Side-chain changes in a minibinder designed against a DUSP domain-containing protein

The starting design was a 63-residue minibinder that lay against its target, a DUSP domain-containing protein, using its second and third helices.

Target sequence: MDENVFHSCWTCPKAKKYWKMIQTWLEELTKNKIDFVPELFLLGIIKKNYNRKMKYLILHILTAARISYAQYWKKNSIPPDGLIIKKNLECVEMDKLTMELKGKTDTEYNAVWETWFIWIDNRYKIQNINNVYNK

Starting binder sequence: QSLIEIVKEYAENGNFEEGLYALQKEALDFLEENDDDDEEAYKEFVKEMEEAFDILMEGYFNQ

The binder's second helix ran along the target from Arg52 to Gln71 and reached Lys87 and Cys91. Its third helix covered the target's N-terminal residues and the region around Leu43 and Ile45. All structures and effects on binding described here were computed, not measured, and may be mistaken. Each step introduced mutations into the best binder so far, called the reference, and was compared with it.

The first step was L28M/D54A. Leu28 had rested on the target's Tyr56, Leu59 and His60, while Asp54 touched target Met1 and hydrogen-bonded to the backbone of Asp2. The ranking was essentially unchanged, and the starting design remained the reference. Met28 kept Tyr56 and Leu59, and Ala54 only grazed target Val5, suggesting that the lost contacts mattered little.

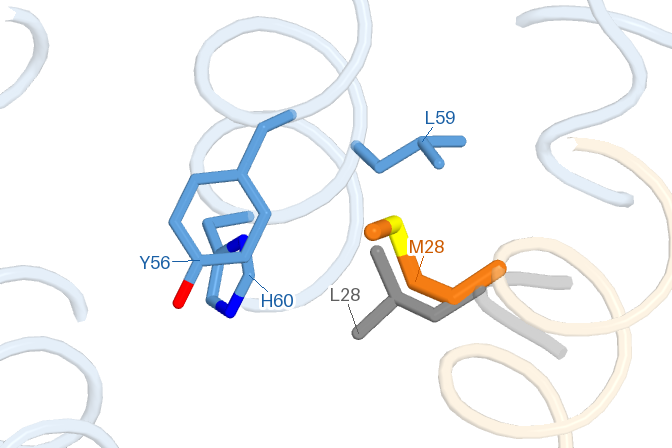
L28M beside target Tyr56, Leu59 and His60, with the old side chain in gray, the new one in orange and target residues in blue. Dashes in these pictures mark polar contacts in a single prediction; a bond that most other predictions lack is treated as absent in the text.

In E17R/Y21Q, both original residues had touched target Ile67. Glu17 also formed a salt bridge with target Lys87 and a hydrogen bond to Gln71, and Tyr21 reached Thr63 and Cys91. The calculation strongly disfavored the pair and could not place the binder reliably. A positive charge facing Lys87, the loss of the aromatic ring, or both may have been responsible.

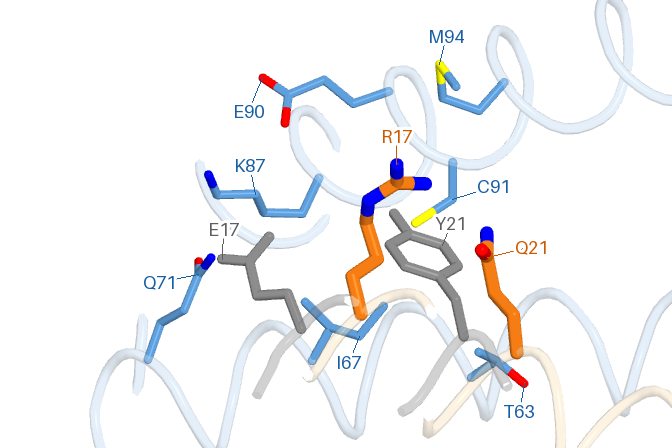
E17R/Y21Q with target Thr63, Ile67, Gln71, Lys87 and Cys91.

Y21R/Q24D/E32D replaced the same tyrosine, together with Gln24, which hydrogen-bonded to target His60, and Glu32, which bonded with target Arg52, Lys102 and Tyr56. This design ranked far better and became the reference. Arg21 lay against target Ile67 and Met94 and formed a salt bridge with Glu90. Asp24 hydrogen-bonded to both His60 and Thr63, while Asp32 retained Arg52 and Tyr56. The new polar pairings plausibly explained the gain, although no mutation was tested alone.

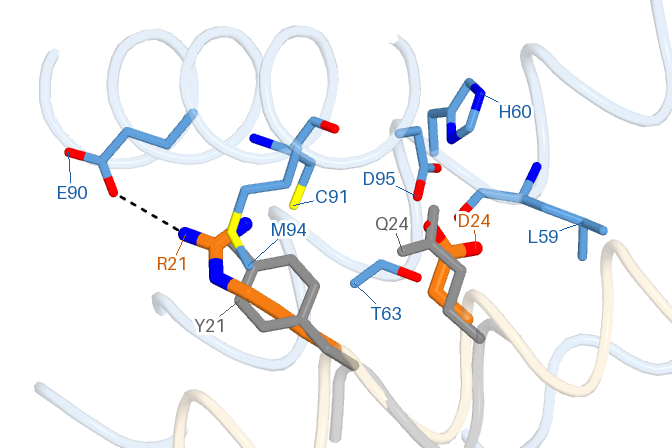
Y21R/Q24D with target His60, Thr63, Glu90 and Met94.

E50P/F61L altered the third helix, where Glu50 touched target Leu43 and Phe61 sat among target Val5, Ser8, Cys9 and Trp73. The variant ranked worse and was set aside. Pro50 still met Leu43, but Leu61 reached only Val5 and Trp73. The smaller side chain probably covered this patch less well, and proline, which lacks a backbone amide hydrogen, may have strained the helix.

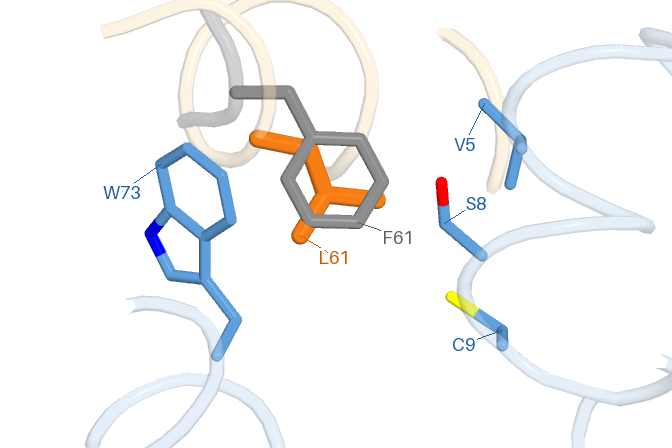
F61L with target Val5, Ser8, Cys9 and Trp73.

Before D29E/Y42R, Asp29 formed a salt bridge with target Lys102, and Tyr42 leaned on target Ile45 and Lys47. The calculation disfavored the change. Glu29 found no stable partner, and Arg42 placed a positive charge near Lys47, so lost attraction and added repulsion could both have contributed.

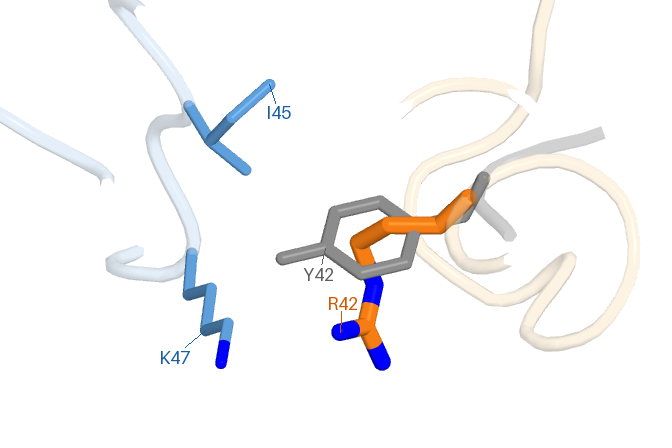
Y42R with target Ile45 and Lys47.

The next step, D32P/Y60K, replaced the aspartate bonded to target Arg52 and Tyr56 and the tyrosine resting on target Ala70. A worse ranking followed. Pro32 made no lasting contact, and Lys60 merely brushed Ala70 and Trp73. Binder Asp24 gained a salt bridge with target Arg66 but lost its bond to His60. Removing the carboxylate at position 32 and putting proline into a helix were both likely costs.

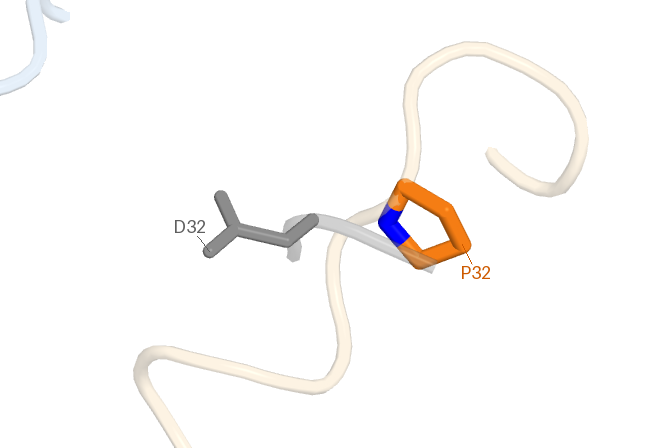
D32P, with the old binder laid onto the new pose and no target residue close enough to be drawn.

L28Q/M49W changed two hydrophobic residues, Leu28 against target Tyr56, Leu59 and His60, and Met49 against target Leu43. The design ranked far worse, with no dependable binding geometry predicted. Glutamine may have been too polar for the first site, or tryptophan too bulky for the second.

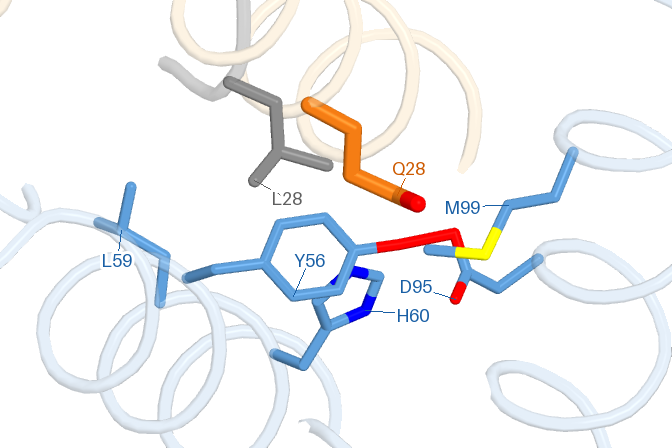
L28Q with target Tyr56, Leu59 and His60.

In the reference for E17K/D24N/F45M, Glu17 paired with target Lys87, Asp24 bonded to target His60 and Thr63, and Phe45 touched target Ile45. The combination was heavily disfavored. Asn24 preserved the hydrogen bonds, though not the charge, and Met45 lost steady contact with the target. Lys17 now faced Lys87 with a like charge. As with the earlier arginine, this suggested that a positive residue suited position 17 poorly, although neither was isolated.

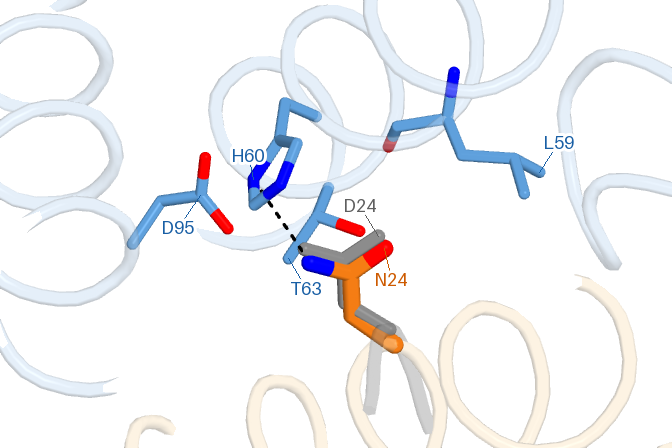
D24N with target Leu59, His60, Thr63 and Asp95.

L20F/R21Q acted on neighbors, with Leu20 lying on target Arg66 and Ile67 and Arg21 bridging to target Glu90. It ranked far below the reference. Phe20 kept the leucine's partners and added Ala70, but Gln21 lost Glu90 and Met94 and scarcely reached Ile67. Losing the long, charged arginine was the more evident cost, though the larger ring might also have fitted badly.

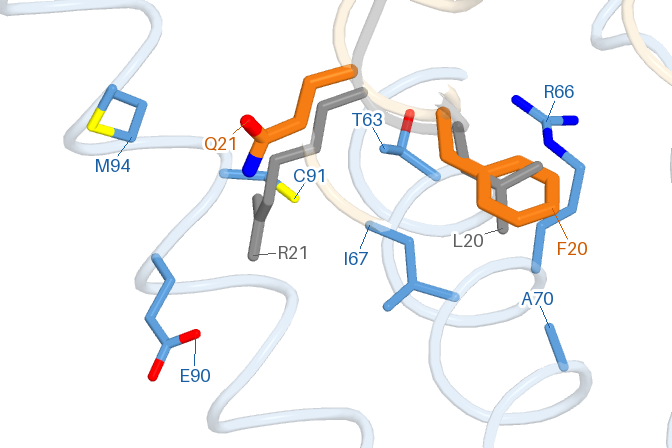
L20F/R21Q with target Arg66, Ile67, Ala70, Glu90 and Met94.

L28F/F61V enlarged the leucine beside target Tyr56, Leu59 and His60 and shrank the phenylalanine spanning target Val5, Ser8, Cys9 and Trp73. The calculation strongly disfavored it. Phe28 lost His60, and Val61 retained only Trp73. Because Met28 had lost His60 with no apparent penalty, the poor coverage at position 61 seemed the likelier cause, in line with the Leu61 result.

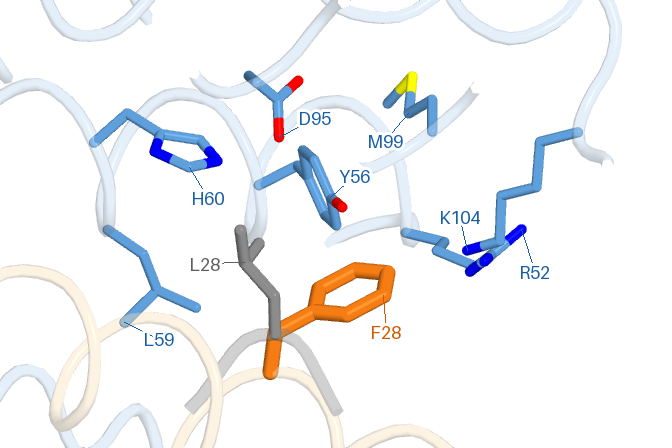
L28F with target Tyr56, Leu59 and His60 and their neighbors.

D24R/E58K reversed two charges. Asp24 had hydrogen-bonded to target His60 and Thr63, while Glu58 lay on target Val5, close to the like-charged Asp2. The result ranked worse, even though Lys58 formed a salt bridge with Asp2. Arg24 lost the bond to Thr63, and binder Leu28 and Leu31 lost contact with target His60 and Leu59, respectively. The long arginine may have disturbed the seating of the second helix.

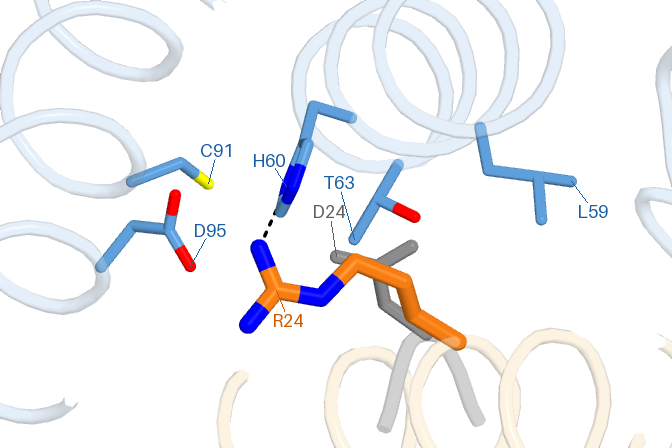
D24R with target Leu59, His60, Thr63, Cys91 and Asp95.

F45Y/D54N modified the phenylalanine on target Ile45 and the aspartate beside target Met1 and Asp2. The calculation showed no real preference, and the reference was retained. Tyr45 left Ile45 and only skimmed Gly44, while Asn54 kept the hydrogen bond to the Asp2 backbone. Like Ala54 before it, this implied that position 54 did not need a charge.

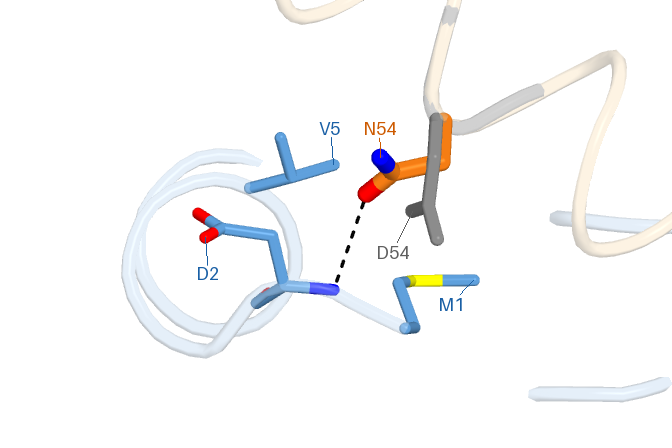
D54N with target Met1, Asp2 and Val5.

L28I/L31I exchanged two leucines for their isomer. Leu28 touched target Tyr56, Leu59 and His60, and Leu31 touched target Lys55, Tyr56 and Leu59. The pair was favored and carried forward as the new reference. Ile28 kept the same partners and Ile31 gave up Tyr56, so the contacts did not explain the gain. The branching of isoleucine close to the backbone may simply have fitted this surface better.

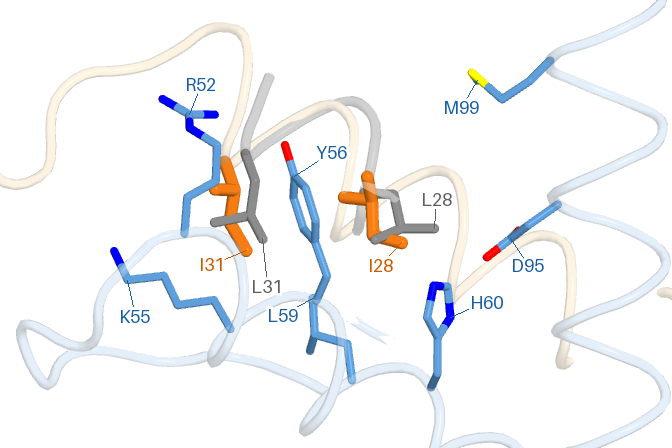
L28I/L31I with target Lys55, Tyr56, Leu59 and His60.

V46A/Y60R followed. Val46 had touched target Ile45, and Tyr60 now lay against target Ala70 and Trp73, hydrogen-bonding to the Ala70 backbone. This design ranked better and replaced the reference. Ala46 made little contact, while Arg60 held on to Ala70 and its backbone, as Lys60 had not. Elsewhere, binder Tyr42 and Gln63 gained hydrogen bonds to target Ile46 and Lys74, and binder Met57 reached Ala70. The third helix may have settled more closely, though neither mutation could be credited separately.

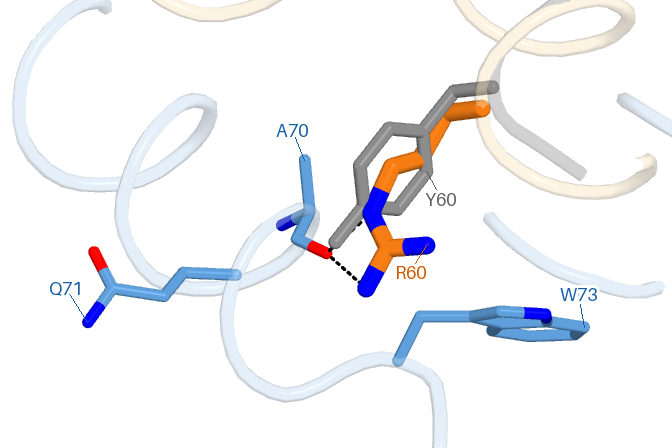
Y60R with target Ala70, Gln71 and Trp73.

L20K/E50D replaced the leucine on target Arg66 and Ile67 and the glutamate that now bonded to the backbone of target Met1. The ranking fell sharply, and no reliable pose emerged. Lysine would have brought a positive charge to a partly hydrophobic site beside Arg66, and aspartate may have been too short to reach Met1.

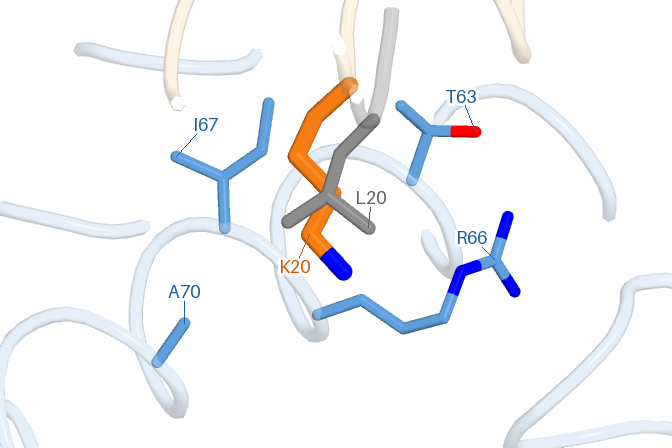
L20K with target Thr63, Arg66, Ile67 and Ala70.

D54E/E58Q concerned Asp54, against target Met1 and Asp2, and Glu58, on target Val5 near Asp2. It ranked about level with the reference and was not adopted. Glu54 reproduced the aspartate's contacts, and Gln58 stayed on Val5 without the like-charge pairing. That repulsion was therefore probably minor, perhaps because water screened it.

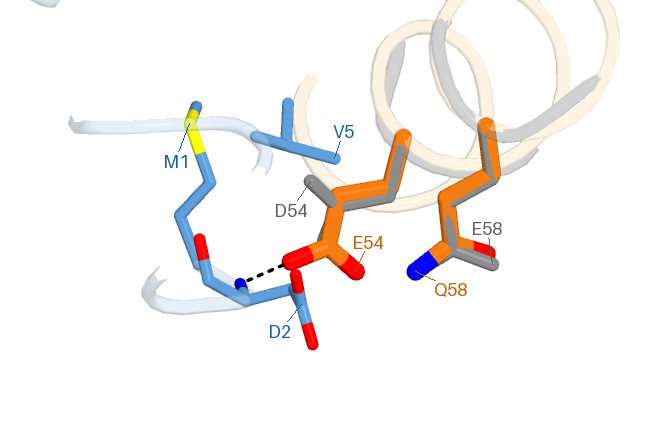
D54E/E58Q with target Met1, Asp2 and Val5.

L20V/I31L shortened the leucine on target Arg66 and Ile67 and reverted the isoleucine on target Lys55 and Leu59. The calculation disfavored this pair. Val20 added target Thr63, and Leu31 regained Tyr56 and made a backbone hydrogen bond to Arg52, while binder Asp32 stopped packing against Tyr56. The contacts gave no clear explanation, but the result was consistent with a preference for Ile31, Leu20 or both.

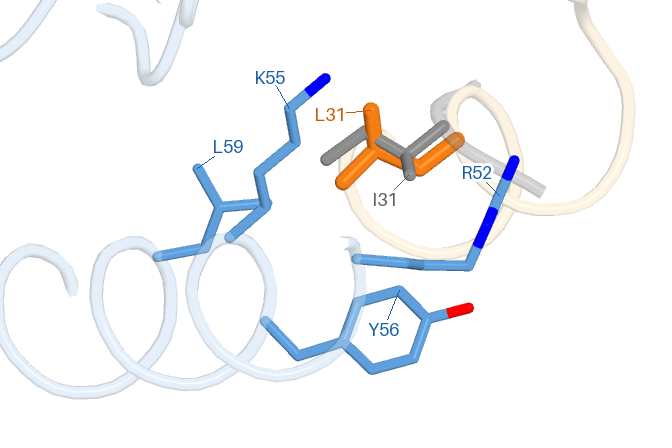
I31L with target Arg52, Lys55, Tyr56 and Leu59.

The best design overall thus carried Y21R/Q24D/L28I/L31I/E32D/V46A/Y60R. It ranked far better than the starting design, and its interface was predicted with confidence.

Final binder sequence: QSLIEIVKEYAENGNFEEGLRALDKEAIDFIDENDDDDEEAYKEFAKEMEEAFDILMEGRFNQ

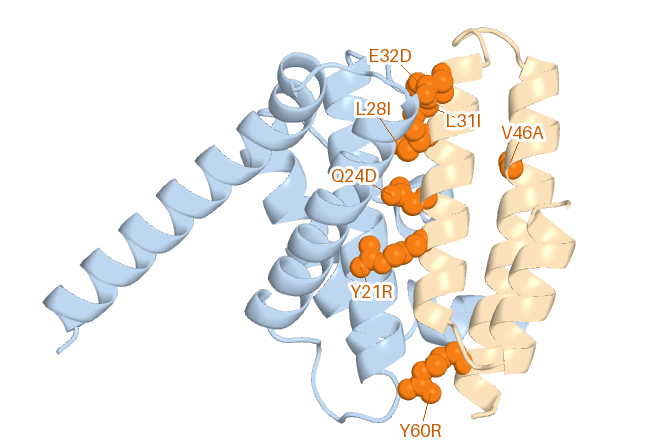
The final complex, with the target in pale blue, the binder in pale orange and side chains that differ from the start as orange spheres.

Since mutations always came in groups, the preferences at single positions remained inferences. On the binder's second helix, the predictions favored an acid at 17 facing target Lys87, leucine at 20 on target Ile67, arginine at 21 reaching target Glu90, and aspartate at 24 bonding to target His60 and Thr63. They also favored aliphatic residues at 28 and 31, with isoleucines best among those tried, over the target's Tyr56 and Leu59 region, and an acid at 32 beside Tyr56.

On the third helix, they favored tyrosine at 42 near target Ile45, a large aromatic at 61 against target Cys9 and Trp73, and alanine at 46 combined with arginine at 60, the latter bonding to the target's Ala70 backbone. Binder Phe53 and Met57 covered the hydrophobic patch around target Val5 and Cys9 but were never varied, while position 54, and to a degree 58, appeared tolerant. The predictions argued against positive charges facing the target's Lys47, Arg66 or Lys87, prolines within the helices, glutamine at binder positions 21 or 28, and smaller side chains at 61.